User: The target is a peptidyl-prolyl cis-trans isomerase from Actinomycetes.

Target sequence: MATSGTVTFTLAMTGGDVTITGDRAKTPCTLNSFESLAEQKYFDGTKCHRLADSGMFMVQCGDPTGTGRGGPGYQFADELTGTETYPAGTVAMANSGPDTNGSQFFIVYGDTSLAPNYTVFGTVDAASLKVIEKMASEGHDDSWGDGTGKPKNAFEIKSVSSPRP

Starting minibinder: DPEPKEGYAGPPMTDEQVKIAMKKGRELLKEGDKERLEELRLNLVYLKYYYKRLGDREKEAETAEHIKEFDEMIREVDAQ

In silico complex, binder last:
């Protein structure tokens, strides 16, 4: 498992490319899992299934079932410093409690205050944020009944690639 | 309520999202929409177990009270 160096993933999405950059020294296991799932084409054809645009500002992706309960059949430990914050551009793992990381992740596109319980494994650049903001701009269907729901303009992850040296 | 077998993955509902969900529950009660009430209740069950797994006993208990409120709403729909 690689434990140093920068890795970049390009998600080719319906509305444009989203480029995630991670530091293997900070979250080696999380990046290894994400890379493995990308290599398996696990994310190909998945849609982002939950948009929050009030109270928190993020889009959640990485569930092939689209229900928010799906995962890759394994879970792994958090990689936290206890000082995590979630400003726009943050990419973090979703979970259902301590050490329950699967495949679902979220991209923060606006000011979001969350407890530091979500492993931050990457950041996206300004161009990528514009793509995410485009997905968010039409809102959601309130399918969760809590001010979050499926994006009305949901983007599909068509493929995930990593640049070669 | 049994602990969910598969984890609901997400950032949890914030306090704002919980307030919105409770308001929505009261609207669904007026509409007699039991199915949607049960869906929102399930999301609160997942939130309760999220706090339990974190060891946040205060938030776990608060969420349990919200679940009881939904149970009352569902019973009221059944009585219509």
């Amino acid at each position: 498992m690689a434990t140093s160096g920068t890795v970049t993933f390009t998600l080719a999405m319906t509305g444009g490319d989203v480029t995630i950059t991670g530091d293997r020294a900070k979250t080696p296991c999380t990046l290894n899992s994400f890379e493995s799932l990308a290599e398996q084409k696990y994310f190909d054809g998945t849609k982002c299934h939950r948009l929050a645009d009030s109270g928190m500002f993020m889009v959640q992706c990485g569930d092939p079932t689209g229900t928010g309960r799906g995962g890759p059949g394994y879970q792994f430990a958090d990689e936290l410093t206890g000082t995590e914050t979630y400003p726009a551009g943050t990419v973090a793992m979703a979970n259902s409690g301590p050490d329950t990381n699967g495949s679902q992740f979220f991209i923060v596109y606006g000011d979001t205050s969350l407890a530091p319980n979500y492993t931050v494994f990457g950041t996206v650049d300004a161009a990528s944020l514009k793509v995410i903001e485009k997905m968010a701009s039409e809102g959601h269907d309130d399918s969760w009944g809590d001010g979050t729901g499926k994006p009305k303009n949901a983007f599909e992850i068509k493929s995930v690639s990593s640049p070669r040296p | 309520d049994p602990e969910p077998k598969e984890g609901y993955a997400g950032p949890p509902m914030t306090d704002e999202q919980v307030k919105i969900a409770m308001k929505k529950g009261r609207e669904l009660l007026k509409e007699g929409d039991k199915e949607r009430l049960e869906e929102l209740r399930l999301n609160l069950v997942y939130l309760k177990y999220y706090y339990k797994r974190l060891g946040d006993r205060e938030k776990e208990a608060e969420t349990a009270e919200h679940i009881k409120e939904f149970d009352e709403m569902i019973r009221e729909v059944d009585a219509q």

All structures and binding outcomes here are computational predictions, not measurements. What does E6D+Q17E do to the binder?

Model: Predicted affinity falls sharply, and no reliable bound arrangement emerges. Originally, loop residue E6 only grazes target R69, while Q17 in helix 1 hydrogen-bonds to the target's S54 backbone and rests against its D146 and T148. A glutamate there may repel that aspartate, though the two substitutions are not separated. The starting design remains the baseline.

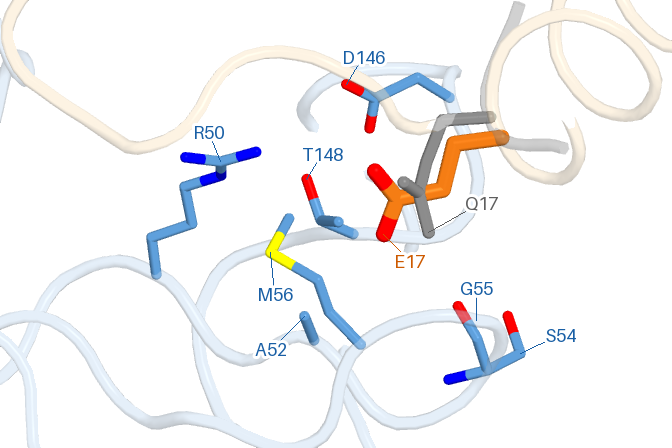
Q17E near target S54, D146 and T148, with the old side chain gray, the new one orange and target residues blue. These views use one predicted model apiece and draw its polar contacts as dashes; the text follows the consensus of the predictions, so the two can differ.

User: What about P11I+A21L?

Model: This pair is predicted to boost binding. Like the proline, loop residue I11 sits against target M58, F106 and L114 and bonds through its backbone to R50, but it trades M56 for Q60. In helix 1, L21 reaches target G145 as well as D146. Larger nonpolar side chains may fill these sites better, although neither can be credited alone. Both enter the baseline.

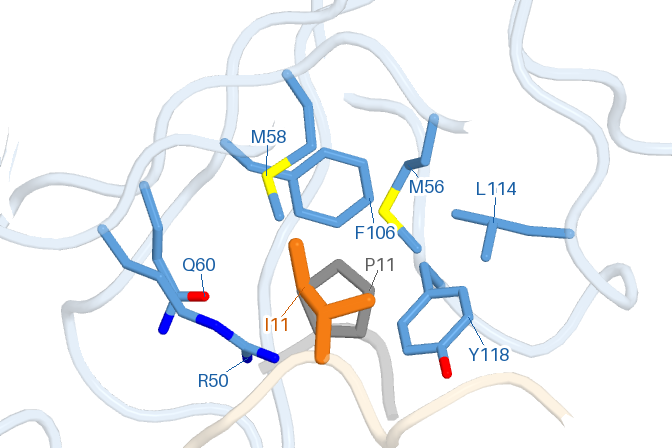
P11I among target R50, M58, F106 and L114.

User: How does Y8P fare?

Model: Predicted affinity rises, and P8 is carried forward. The tyrosine touches target G68, R69 and S96, with a backbone hydrogen bond to S96; the proline lies against R69 and W144. Those contacts do not obviously explain the gain, but proline may stiffen the binder's loop in a suitable shape.

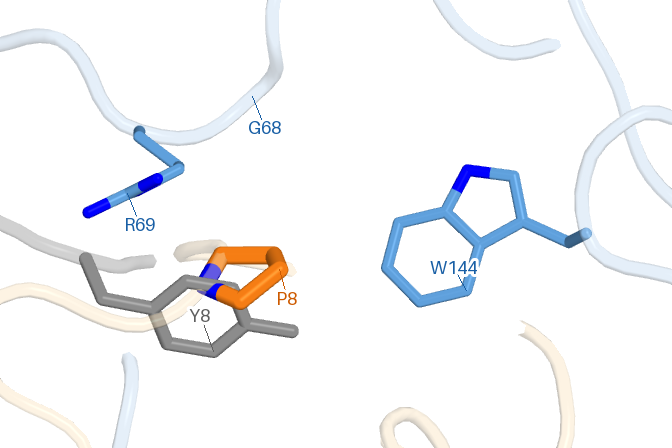
Y8P beside target G68, R69 and W144, with the old binder laid onto the new pose.

User: And I11M+Q17E+L54S?

Model: This is expected to be a much weaker binder, with no dependable placement on the target. It alters I11 in the target's hydrophobic pocket, shortens the helix 2 leucine that covers target P98, and again puts glutamate near target D146. Q17E is a recurring suspect, but any of the three could contribute.

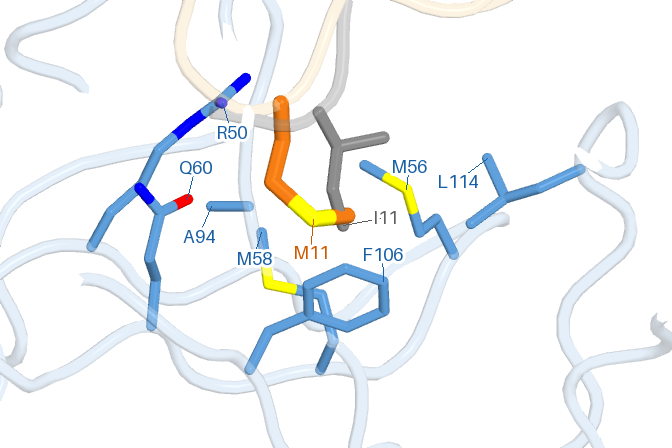
I11M near target M58, F106 and L114, with the variant laid onto the earlier design's pose.

User: What happens with G7L+P12E+V18I?

Model: Predicted affinity rises, making this the baseline. In the loop, L7 settles against target S96, where glycine only brushed G68 and R69. P12 simply leaned on target Y118; E12 hydrogen-bonds to it through both backbone and side chain, bonds to the A115 backbone and touches L114. Position 18 makes no lasting contact either way, and binder I11 loses its bond to target R50. The new loop contacts plausibly outweigh that loss, though their individual shares are unknown.

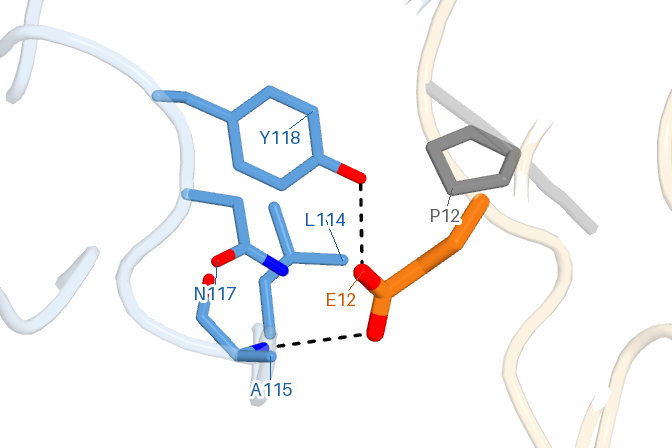
P12E beside target L114, A115 and Y118.

User: What does L7F+L21V do?

Model: Predicted affinity is about unchanged, so the baseline stays. F7 still meets target S96, and V21 still meets target G145 and D146. Both positions seem to accept nonpolar side chains of different sizes.

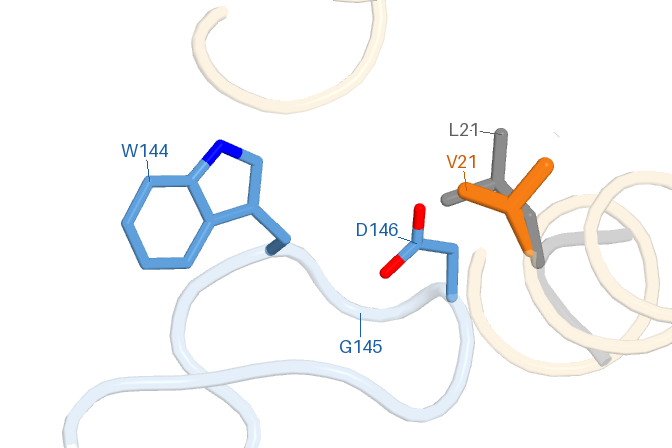
L21V next to target W144, G145 and D146.

User: How about A9M+L54N?

Model: The design is expected to bind about equally well and is not adopted. Loop residue M9 keeps alanine's backbone hydrogen bonds to target Q60 and G68, exchanging contact with A94 for S96. N54 stays on target P98 but leaves N117. Bonding through the backbone may be why position 9 tolerates a longer side chain.

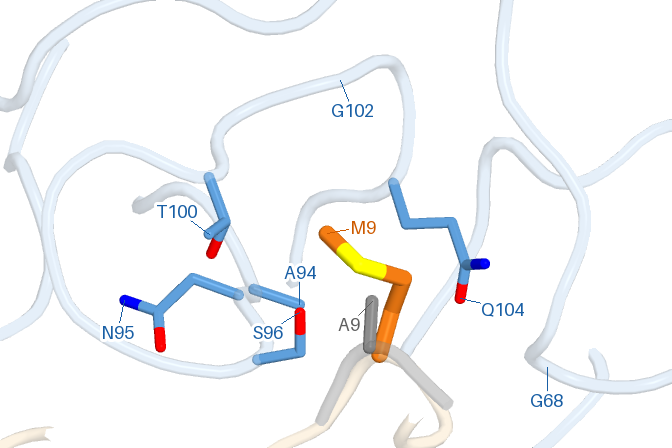
A9M among target G68, N95, S96 and Q104.

User: And E16T?

Model: Predicted affinity holds steady, and E16 stays. Either residue at this helix 1 position touches target G55, suggesting that the contact does not depend on a negative charge.

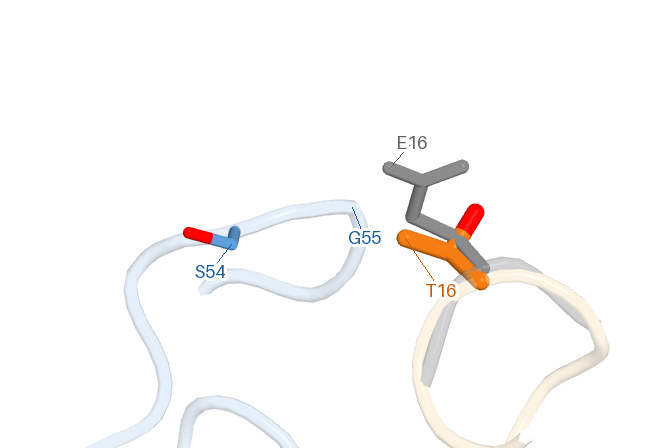
E16T beside target S54 and G55.

User: What comes of I11L+E12W+Q17V?

Model: The combination is predicted to diminish binding and is set aside. L11 leaves the pocket formed by target M58, F106 and L114, making just a backbone bond to Y118. W12 moves onto target M58 and F106 instead, giving up the glutamate's hydrogen bonds. V17 stays against target M56 and D146 but cannot reproduce glutamine's bonds to the S54 and D146 backbones. Either the shifted loop or those missing bonds could be responsible.

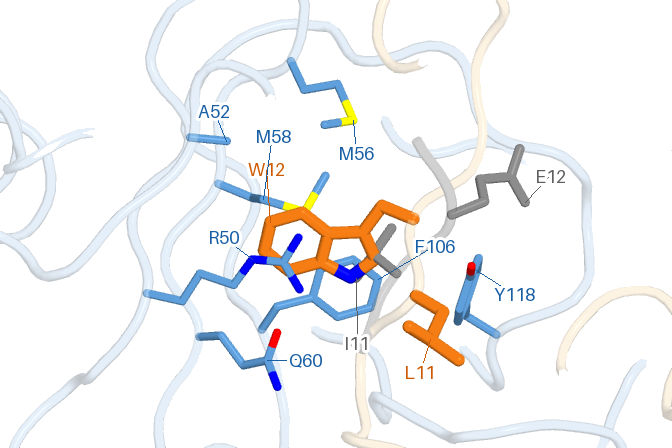
E12W and I11L near target R50, M58, F106 and Y118.

User: What about A9H+E12W+R53Y?

Model: Predicted affinity stays level, leaving the baseline in place. H9 retains the backbone bonds and adds a bond to the target's T100 backbone. W12 keeps a backbone bond to target Y118 and gains one to N95. In helix 2, Y53 loses arginine's hydrogen bonds to target S96 and scarcely reaches the surface. Gains and losses may cancel, or each may matter little.

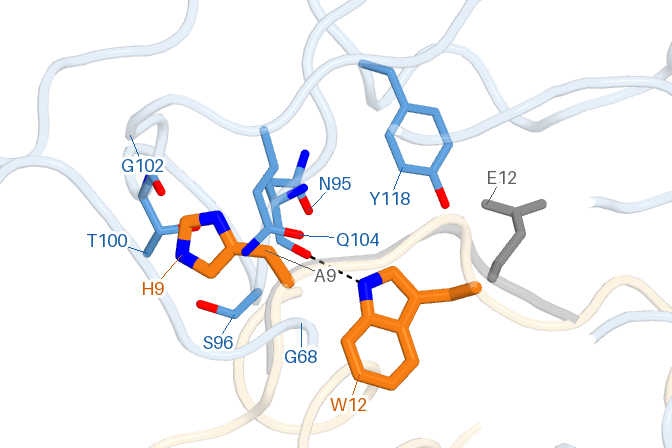
A9H and E12W near target G68, N95, T100 and Y118.

User: And E12W alone?

Model: Binding is predicted to be much the same, so E12 remains. Tryptophan replaces the side-chain bonds to target A115 and Y118 with one to the N95 backbone, while preserving its own backbone bond and packing with Y118. Glutamate therefore looks dispensable, and E12W by itself does not account for the predicted drop with I11L+E12W+Q17V.

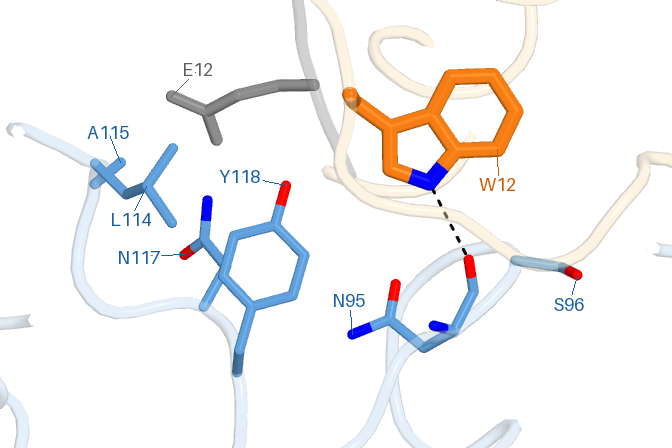
E12W beside target N95, A115 and Y118.

User: How does I20K fare?

Model: Predicted affinity hardly moves, and I20 is kept. Isoleucine in helix 1 rests on target D146 and G147; lysine stays against D146 and hydrogen-bonds to S54. Meanwhile binder Q17 loses its bond to the target's D146 backbone, which may offset any benefit.

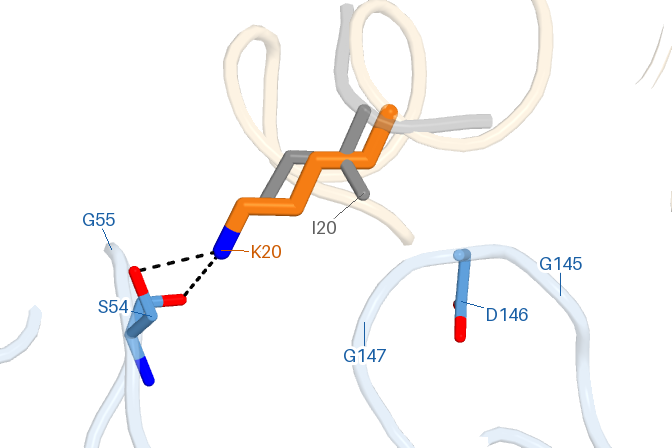
I20K near target S54, D146 and G147.

User: What does L21E+Y46A do?

Model: Predicted affinity falls steeply. E21 loses leucine's contact with target G145 and brings a negative charge close to D146. In helix 2, A46 gives up tyrosine's hydrogen bond to target R69 and makes no stable contact. Binder E12 and Q17 also lose bonds. Charge repulsion and the missing tyrosine are both plausible causes, and neither substitution is kept.

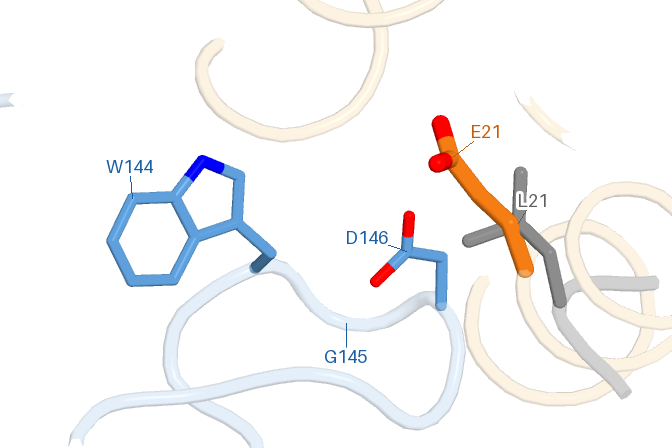
L21E next to target W144, G145 and D146.

User: And R36Y?

Model: It is expected to be neither a stronger nor a weaker binder, so R36 stays. This helix 2 position switches its hydrogen bond from the backbone of target S143 to that of D142, apparently an even exchange.

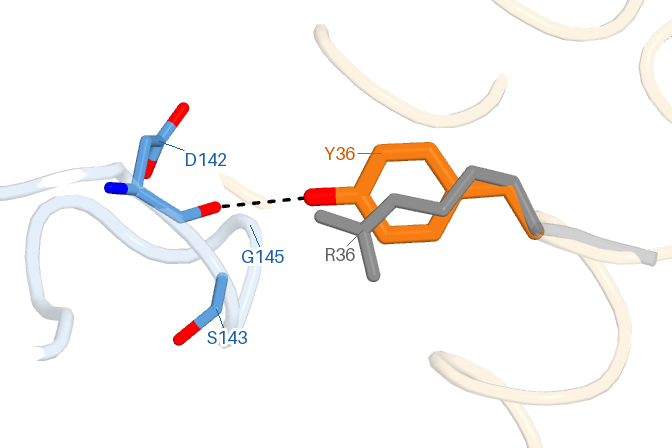
R36Y beside target D142, S143 and G145.

User: What happens with L7N+M13E?

Model: The pair is predicted to diminish binding greatly, and the complex cannot be modelled with confidence. N7 replaces the leucine lying on target S96, while E13 replaces a loop methionine that skims target D146. Repulsion from that aspartate is again possible, but it cannot be separated from the effect of L7N.

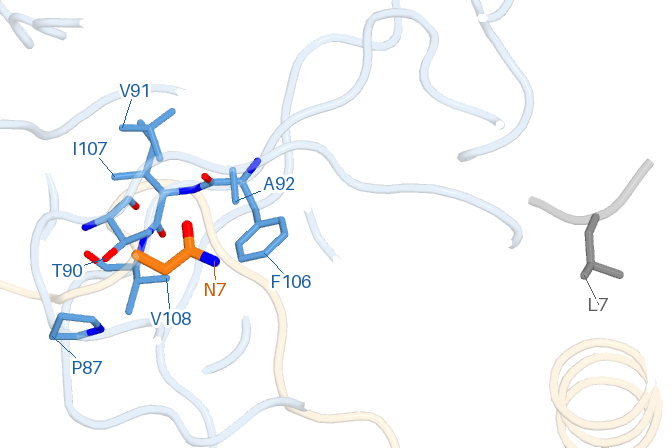
L7N with target P87, T90, V91 and F106, the variant laid onto the earlier design's pose.

User: How about E12I+Q17W+L21N?

Model: This is expected to be a far weaker binder. I12 keeps the backbone bond to target Y118 but lacks glutamate's side-chain bonds. W17 spreads over target M56, D146, G147 and T148 without glutamine's hydrogen bonds, and polar N21 loses target G145. A poorer fit of helix 1 may be the cause, though no substitution is isolated. The baseline stands.

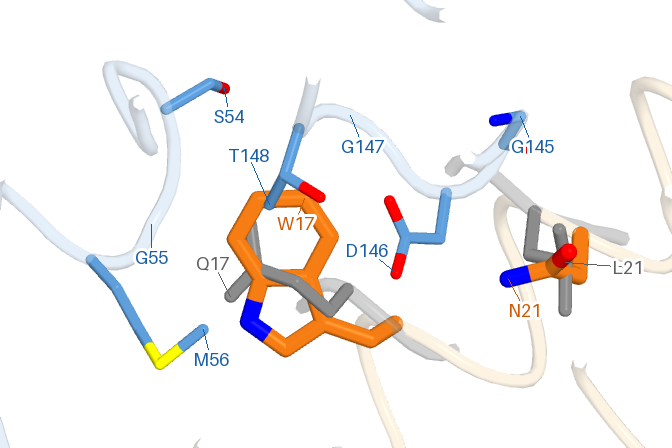
Q17W and L21N near target M56, G145, D146 and T148.

User: Which design comes out best overall?

Model: The one carrying G7L+Y8P+P11I+P12E+V18I+A21L. Its interface is confidently modelled, and it is expected to be a much stronger binder than the start.

Its sequence: DPEPKELPAGIEMTDEQIKILMKKGRELLKEGDKERLEELRLNLVYLKYYYKRLGDREKEAETAEHIKEFDEMIREVDAQ

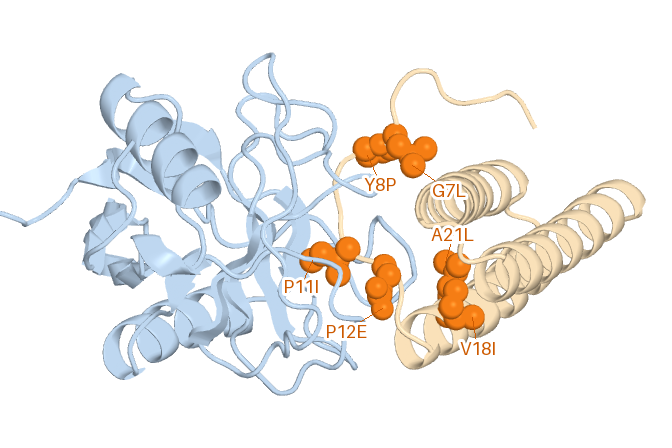
The whole final complex, with the target pale blue, the binder pale orange and side chains that differ from the start as orange spheres.

User: What does this target want from a binder?

Model: The predictions favor a loop anchored by its backbone, with binder positions 9 and 10 bonding to target Q60, G68 and N95, and position 12 to Y118. Side chains at 9 and 12 can vary. The favored loop has a nonpolar residue at 7, proline at 8, and isoleucine at 11 against target M58, F106 and L114.

In helix 1, they favor glutamine at 17 for bonding to the target backbone, and leucine or valine at 21 against target G145 and D146. In helix 2, the best design retains N43, Y46 and Y50, which hydrogen-bond to target W144, R69 and Y118, though none is tested alone. Binder positions 16, 20 and 36 tolerate the alternatives tried.

The main things to avoid appear to be acidic residues at binder positions 13, 17 and 21 near target D146, replacing Q17, and displacing residue 11 from its pocket. Each warning is inferred from designs with several substitutions.